The target is a DUF5643 domain-containing protein from Bacillales, and the sequence used here may be just one of its domains. The site consists of a β-strand and neighbouring loops, and the binder is an 88-residue minibinder.

Target sequence: MRFTVEKIKLTPITTNITTQMVLTDNSKFTLSPLAMSVGVDMFDDQGNKLNLINGNGWNATDGSVQTMDLRYHPFEAVPKTITLKPYVRLYEENQMGVYQLDENNEPKIQYIPELEVTLPIN

Starting binder sequence: MEIEIGGIRIRITLKKQENPKADTVLIPTTIEFTAKTDDPDVIEDARELAQEIQDDVLRKLGVNPTNLRRAGNTFLLEFFIKVPKSLL

Co-folded model of the target and the binder:
């Protein structure tokens, strides 16, 4: 499985990225279907997480590629680097389609450290 | 819930999930738009309807994130709705 950043745009109002997740023959995760199970968290060079405003995803017909357009709140100061951490939402083991929930009633997540990307910003 | 319009089957699945300690209910939702024929015009109509709901309805209502994918003749639009328990 491969995660790439196709576009990044920092504005005073939002930070926007376009990403692709590509299923490969040696993938440890099944991305087809890539429904609501996958997301990306963004961090600055101090380790602060930027909150997502919204996101939309598309899948290729054969399920091999998911494109995501993600919009985050803006950085207060332009960071030296940005770290993107792709993750999967966890399902209950014996109940397909049922998410594990945290104390805030949000789906629990698991980061995929081998897909993490750090990009220089200047 | 399921309806059919113009050779397209539309099926909506809601799966309410509650955490007793939370004050909200999470509702993962799937809308399936299935072309009931292999006619490319009907398949394109199903795609366009799903895309319109994603772009012109869900996004404008502030529903996020959303995902649109294709499986054969079916287009799957998936998203979460989160509702305060006080409104239920």
């Amino acid at each position: 499985m491969r995660f790439t950043v196709e576009k990044i745009k920092l504005t005073p109002i939002t930070t926007n990225i376009t990403t692709q997740m590509v299923l490969t023959d040696n993938s440890k995760f099944t991305l087809s279907p890539l429904a609501m199970s996958v997301g990306v968290d963004m961090f600055d060079d101090q380790g602060n997480k930027l909150n997502l405003i919204n996101g939309n995803g598309w899948n290729a017909t054969d399920g091999s590629v998911q494109t995501m357009d993600l919009r985050y709140h803006p950085f207060e100061a332009v960071p030296k680097t940005i770290t993107l951490k792709p993750y999967v939402r966890l399902y209950e083991e014996n109940q397909m389609g049922v998410y594990q929930l945290d104390e805030n009633n949000e789906p629990k997540i698991q980061y995929i450290p081998e897909l993490e990307v750090t990009l220089p910003i200047n | 819930m399921e309806i059919e319009i113009g050779g397209i089957r539309i099926r909506i699945t809601l799966k309410k999930q509650e955490n007793p300690k939370a004050d909200t209910v999470l509702i993962p939702t799937t809308i399936e738009f299935t072309a009931k024929t292999d006619d490319p015009d009907v398949i394109e109509d199903a795609r366009e309807l799903a895309q319109e709901i994603q772009d012109d309805v869900l996004r404008k209502l502030g529903v996020n994130p959303t995902n649109l994918r294709r499986a054969g003749n079916t287009f799957l639009l998936e998203f979460f709705i989160k509702v305060p328990k006080s409104l239920l």

At the outset, the binder's fourth strand pairs with the target strand at G55, G57 and N59, while other binder residues meet target loops around P33 to M36 and M96 to P107. All structures and binding outcomes here are computational estimates, and none has been measured. Each variant is compared with its parent, the best design up to that point, and replacements always refer to the binder.

When Q to N at position 17 and R to Q at position 69 are introduced into the starting design, predicted binding improves. In its loop, binder N17 preserves the hydrogen bond to the backbone of target Y99. On the fourth strand, binder R69 lies against target P33 and N59, whereas the neutral Q69 rests on target G57 and hydrogen-bonds to N59. The binder also shifts, bringing its helix residues Q51 and Q54 into hydrogen bonds with target N56. The contribution of each replacement is unresolved, and both are carried forward.

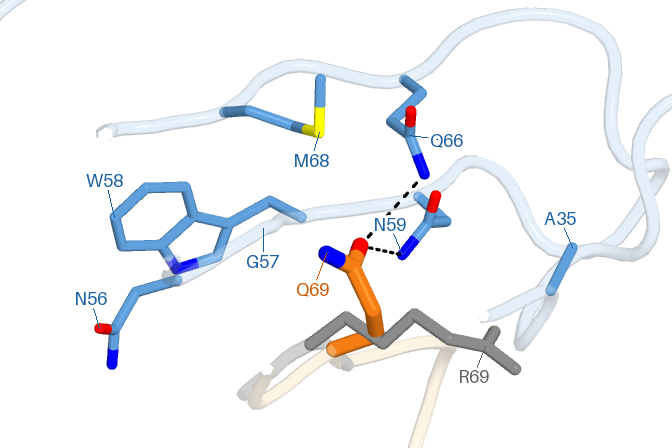
R to Q at position 69 near target G57, N59 and Q66, with the old binder laid onto the new pose, the old side chain gray, the new one orange and target residues blue. Throughout, dashed lines are the polar contacts of just the one model drawn; a bond that most other predictions lack is treated as absent in the text.

The predicted grip of the variant with K to Y at position 15 neither tightens nor loosens. On the second strand, the lysine hydrogen-bonds to the backbone of target M96 and touches G97 and V98. The tyrosine trades that bond for packing against target L34, M96 and G97, while binder A71, T74 and L76 lose touch with L34. Gains and losses may cancel, and the parent stands.

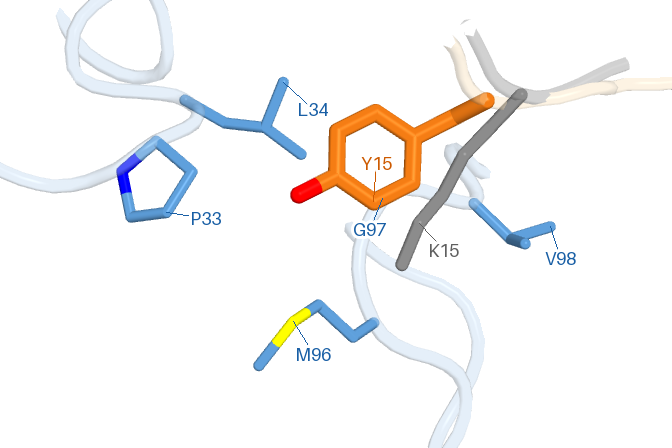
K to Y at position 15, beside target L34, M96, G97 and V98.

Replacing L with Q at position 58 improves predicted binding. From the binder's first helix, the leucine can only lean on target I53. The glutamine hydrogen-bonds to the backbone of I53 and to target N54, which suggests that an amide suits this polar strand edge better than a hydrocarbon does. Binder T66 gives up a backbone bond with I53, but the replacement is carried forward.

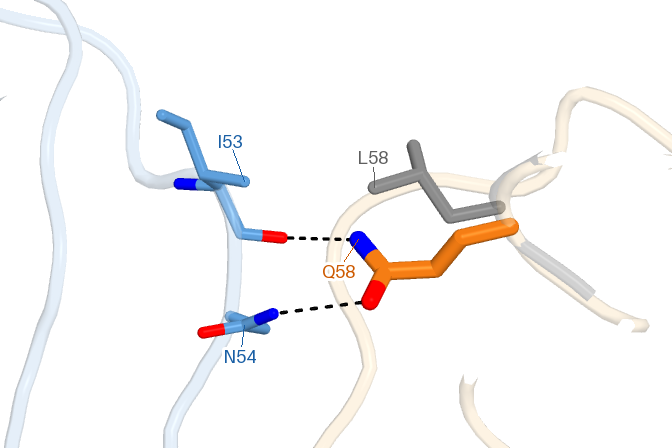
L to Q at position 58, beside target I53 and N54.

For Q to K at position 54, the prediction is a large setback. Binder Q54, on the same helix, hydrogen-bonds to target N56 and the backbone of G55, and with lysine the binder cannot be placed reliably. An amide can both donate and accept hydrogen bonds, whereas lysine only donates and brings a charge, a likely mismatch here.

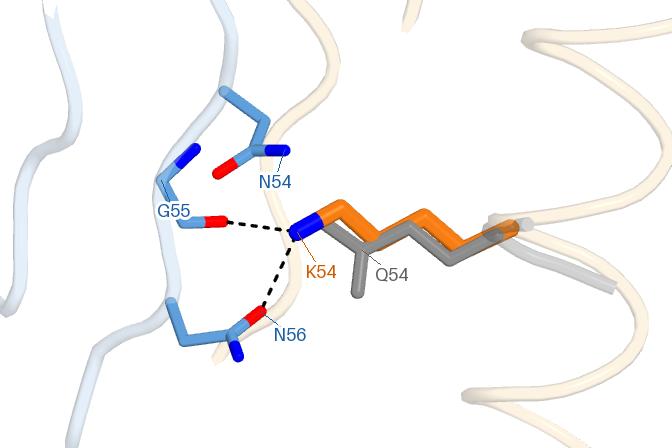
Q to K at position 54, beside target N54, G55 and N56.

When Q to R at position 69 restores the original residue, predicted binding declines. In this parent the glutamine lies on target G57 and hydrogen-bonds to the backbone of W58. The arginine touches target G57 and M68 without making that bond. This single change suggests that glutamine contributes to the earlier joint gain, and Q69 stays.

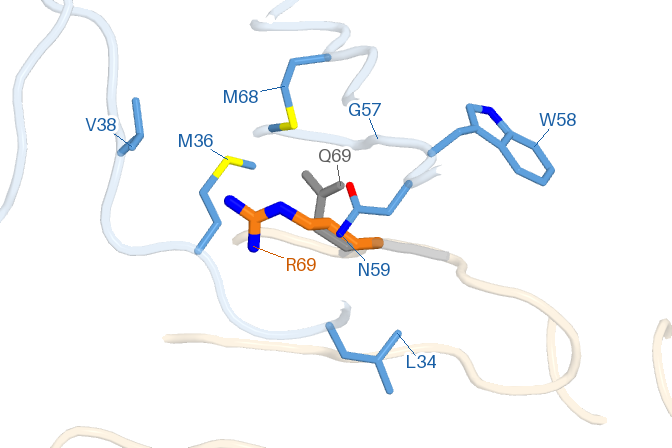
Q to R at position 69, among target G57, W58, N59 and M68.

The variant with A to V at position 22 and F to L at position 80 is expected to grip about as well as its parent. Either residue at loop position 22 touches target N105. On the fifth strand, binder F80 sits against target R89, Y99 and P107, while the smaller leucine meets M36 and P107. The patch seems to accept another hydrophobic side chain, but neither replacement is retained.

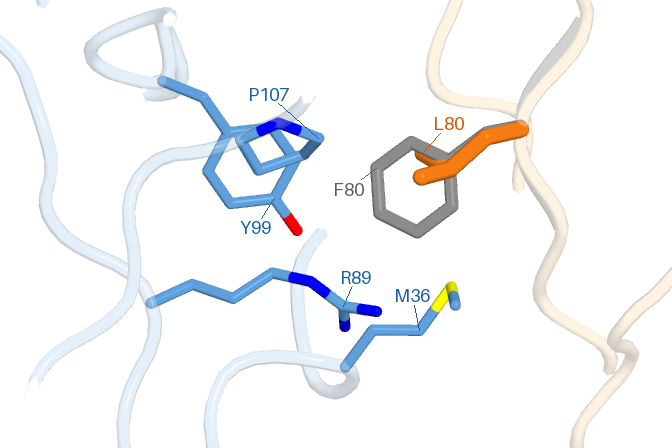
F to L at position 80, among target M36, R89, Y99 and P107.

Replacing T with D at position 24 strengthens predicted binding. This third-strand residue keeps its backbone hydrogen bond to target N105 but loses the one made by the threonine side chain, so local contacts do not explain the gain. Elsewhere, binder T13 settles against target P33 and L34, and binder T30 against P33, which may contribute. D24 joins the parent.

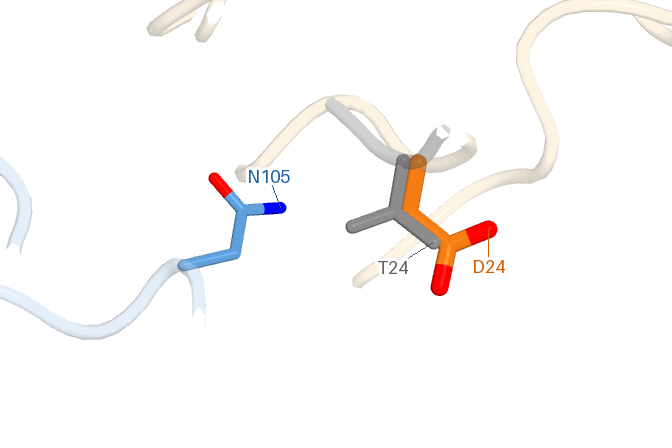
T to D at position 24, beside target N105.

The computed result for L to E at position 76 is a large setback. Binder L76, on the fifth strand, makes a hydrophobic contact with target L31, and the glutamate variant yields no dependable model of the complex. A carboxylate next to leucine would probably give up water without finding a polar partner.

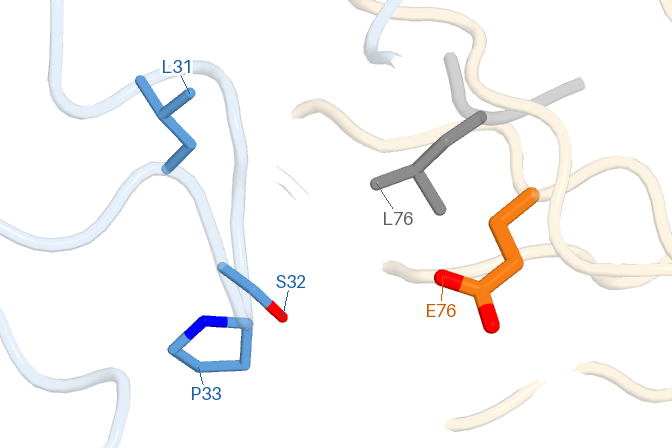
L to E at position 76, beside target L31, S32 and P33.

When N to S at position 17 is introduced, modelled binding declines. The asparagine hydrogen-bonds to the backbone of target G97 and Y99 and rests on V98, but the serine merely touches target L101. Both asparagine and the original glutamine reach the backbone of this loop, so serine is probably too short. N17 remains.

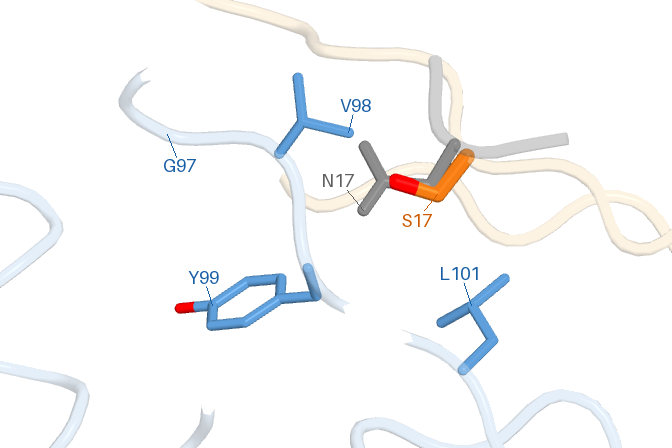
N to S at position 17, beside target G97, V98, Y99 and L101.

The predicted grip of the variant with P to R at position 65 loosens greatly. The proline, in the loop before the fourth strand, lies against target L52. The arginine instead approaches the like-charged target R89, and the binder shifts, with its T13 leaving target P33 and L34. Repulsion and the loss of proline's rigidity may together outweigh the new hydrogen bonds to target G55 and N56.

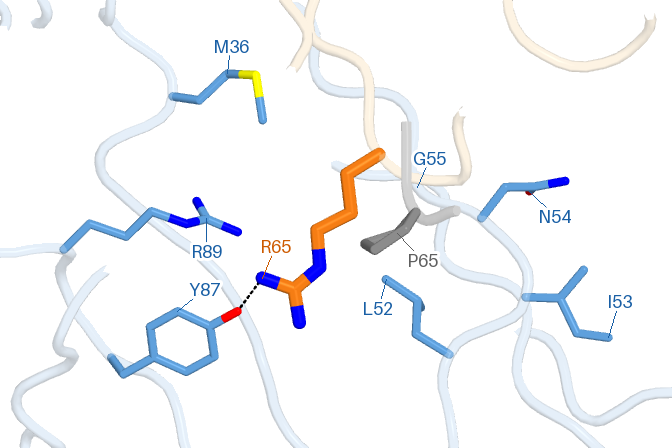
P to R at position 65, near target L52, G55 and R89.

Replacing Q with R at position 69, now in the parent carrying D24, sharply weakens predicted binding. Here the glutamine nestles among target L31, G57 and Q66 and hydrogen-bonds to N59. With arginine, no trustworthy arrangement of the complex emerges. The longer, charged side chain may fit this space poorly.

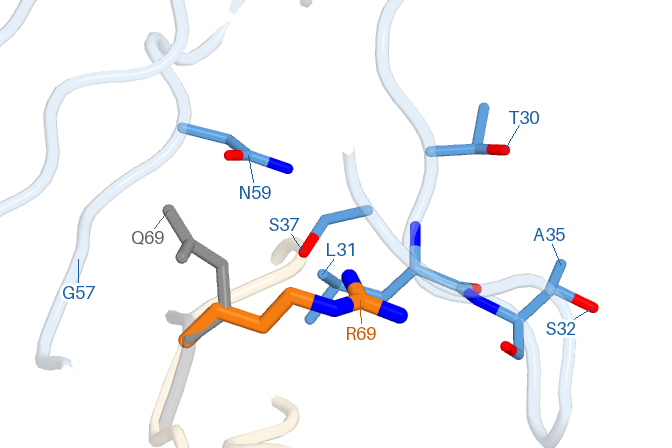
Q to R at position 69 near target L31, G57 and N59, with the variant laid onto the parent's pose.

Taken together, L to S at position 68 and R to M at position 70 are a predicted setback. In the parent, these fourth-strand residues pair through their backbones with target G55, G57 and N59, and binder R70 lies on target W58. The serine only touches G57 and the methionine only N59. Side chains evidently can influence backbone pairing, although the loss cannot be assigned to either replacement.

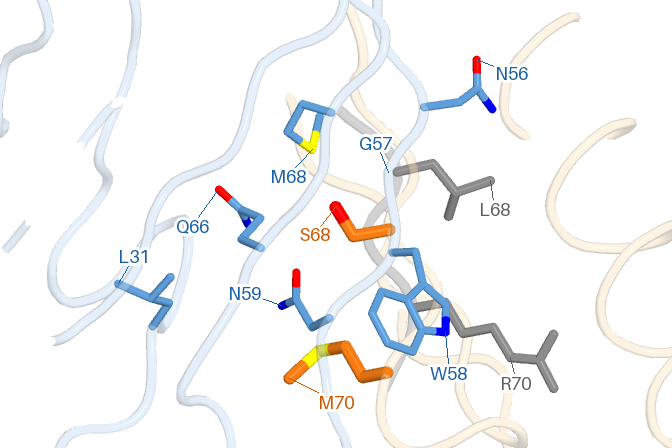
L to S at position 68 and R to M at position 70, along target N56, G57, W58 and N59.

When K to I at position 16 and Q to R at position 69 are introduced together, predicted binding declines steeply. Neither residue at loop position 16 contacts the target consistently. The arginine bonds to the backbone of target A35 in place of the glutamine's bond to N59, and binder T13 and T30 lose contact with target P33. The result agrees with those for arginine alone, though an effect of the isoleucine cannot be excluded.

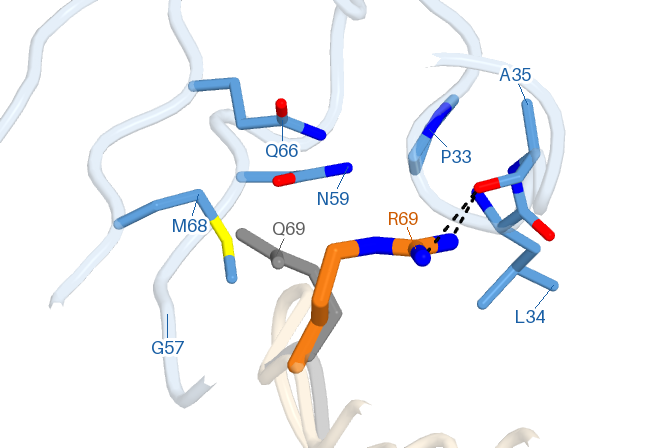
Q to R at position 69, among target A35, G57, N59 and M68.

The modelled grip of the variant with D to N at position 24 and T to N at position 66 loosens greatly. Binder D24 and T66 form backbone hydrogen bonds to target N105 and G55, respectively, and the variant's position on the target is uncertain. Asparagine favors strands less than the β-branched threonine does, which may matter at 66, but the two effects are not separated.

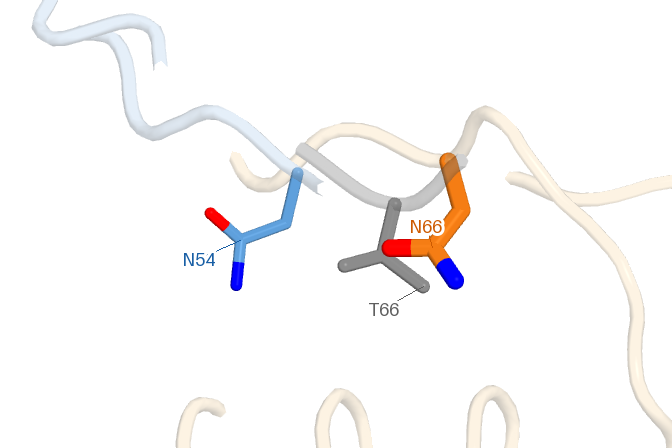
T to N at position 66, beside target N54.

Replacing N with T at position 19 and Q with S at position 58 greatly weakens predicted binding, leaving no credible model of the complex. Binder N19 only grazes target L101, D102 and N105 from its loop, whereas binder Q58 hydrogen-bonds to target I53 and N54. The short reach of serine is the more obvious suspect, although neither replacement is tested alone.

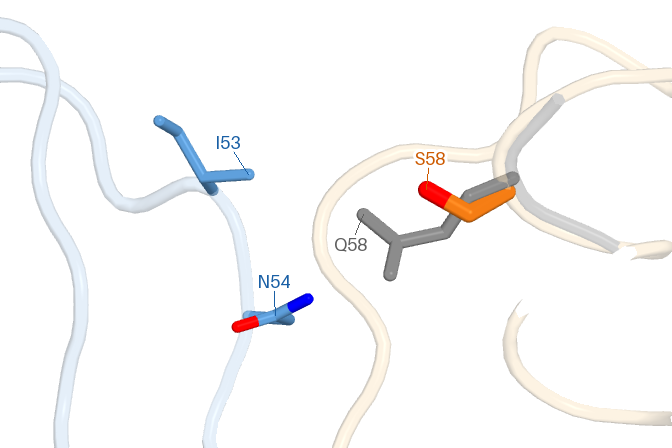
Q to S at position 58 beside target I53 and N54, with the variant laid onto the parent's pose.

For Q to S at position 69, the computed outcome is a large setback, and the binder finds no well-defined position. Serine is probably too small to lie against target L31, G57 and Q66 while bonding to N59. Since arginine also fares worse, the position appears to call for a neutral polar side chain of intermediate length.

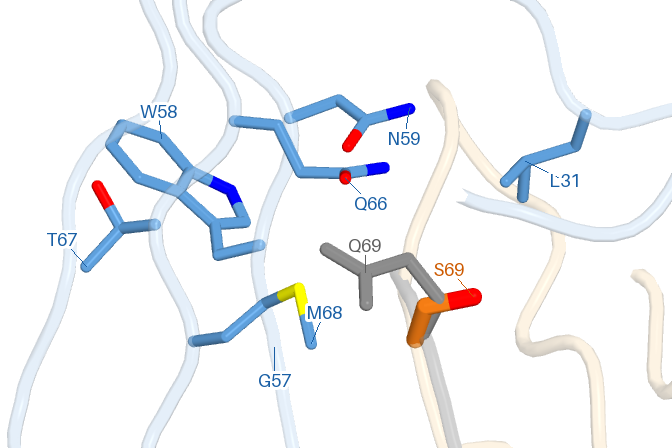
Q to S at position 69 among target L31, G57, N59 and Q66, with the variant laid onto the parent's pose.

When N to S at position 64 and T to I at position 66 are introduced, predicted binding improves. In the loop, the asparagine only brushes target I53, while the serine hydrogen-bonds to the backbone of L52 and I53. The isoleucine, β-branched like threonine, maintains the pairing with target G55, and binder N67 gains a bond to the G55 backbone. The pair may seat this end of the strand more firmly, and both are carried forward with the credit shared.

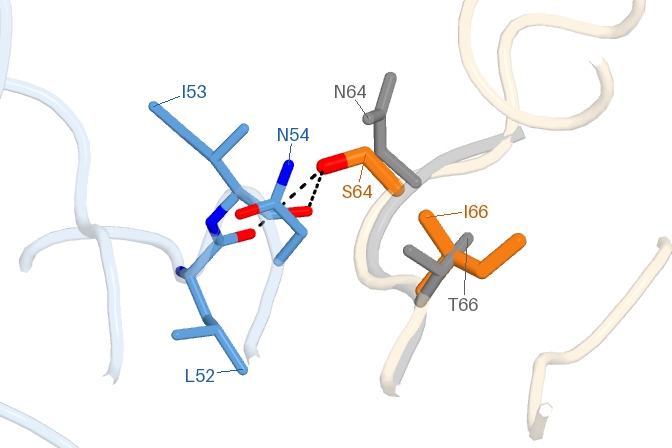
N to S at position 64 and T to I at position 66, beside target L52, I53 and N54.

The predicted grip of the variant with R to T at position 70 loosens. Like the arginine, the threonine pairs with target G57 and N59 and touches W58, so local contacts do not account for the decline. Farther away, binder T13 and T30 lose contact with target L34, and binder N17 loses its bond to target G97. R70 is kept.

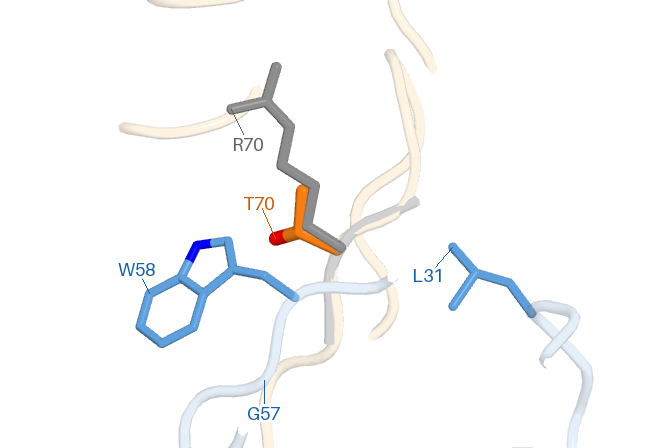
R to T at position 70, near target L31, G57 and W58.

Replacing E with R at position 78 severely weakens predicted binding. From the fifth strand, the glutamate lies against target M36 and S37 and hydrogen-bonds to both the backbone and side chain of S37. The arginine variant cannot be positioned with confidence, plausibly because a bulkier hydrogen-bond donor cannot stand in for a carboxylate acceptor.

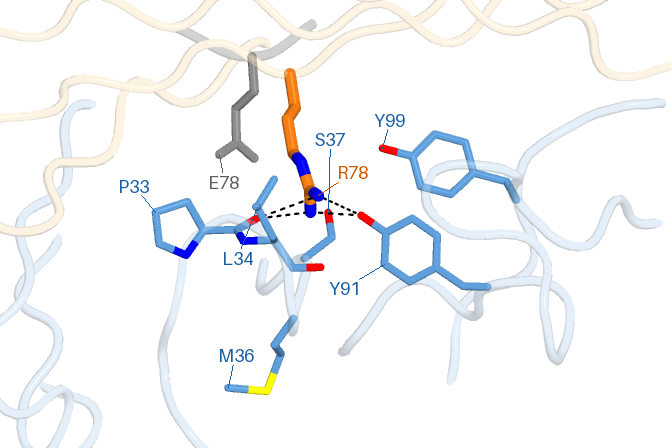
E to R at position 78, near target L34, M36 and S37.

The best design overall carries N17, D24, Q58, S64, I66 and Q69. It is predicted to bind far better than the starting design, and its interface is modelled with confidence.

Final binder sequence: MEIEIGGIRIRITLKKNENPKADDVLIPTTIEFTAKTDDPDVIEDARELAQEIQDDVQRKLGVSPINLQRAGNTFLLEFFIKVPKSLL

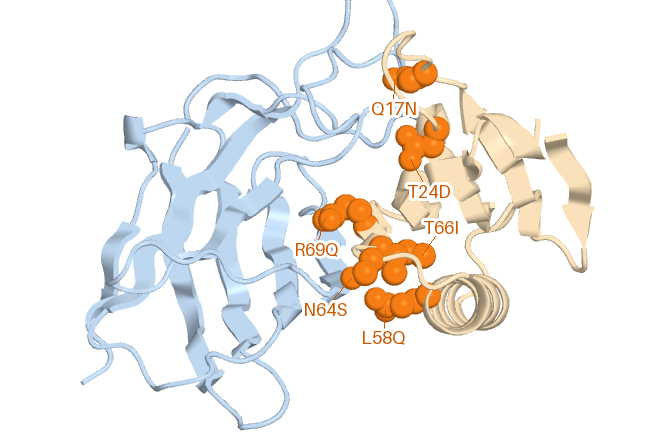
The whole final complex, with the target pale blue, the binder pale orange and side chains that differ from the start as orange spheres.

The predictions favor a binder whose positions 66, 68 and 70 pair with target G55, G57 and N59, with a β-branched residue at 66, leucine at 68 and arginine at 70. Neutral amides suit the surroundings of this strand: binder Q54 for target G55 and N56, binder Q58 for target I53 and N54, and binder Q69 for target N59. Serine at 64, favored together with isoleucine at 66, reaches the backbone of target L52 and I53.

Around this core, the models favor an amide at binder position 17 for the backbone of target G97 and Y99, glutamate at 78 for target S37, and aspartate at 24, for reasons that remain unclear. Nonpolar contacts come from binder P65 on target L52, binder L76 on target L31, and a hydrophobic residue at 80 near target M36 and P107. Position 15 appears more tolerant. The predictions disfavor lysine at 54, arginine at 65, 69 or 78, glutamate at 76, threonine at 70, and shortening the amide at 17 or 69 to serine.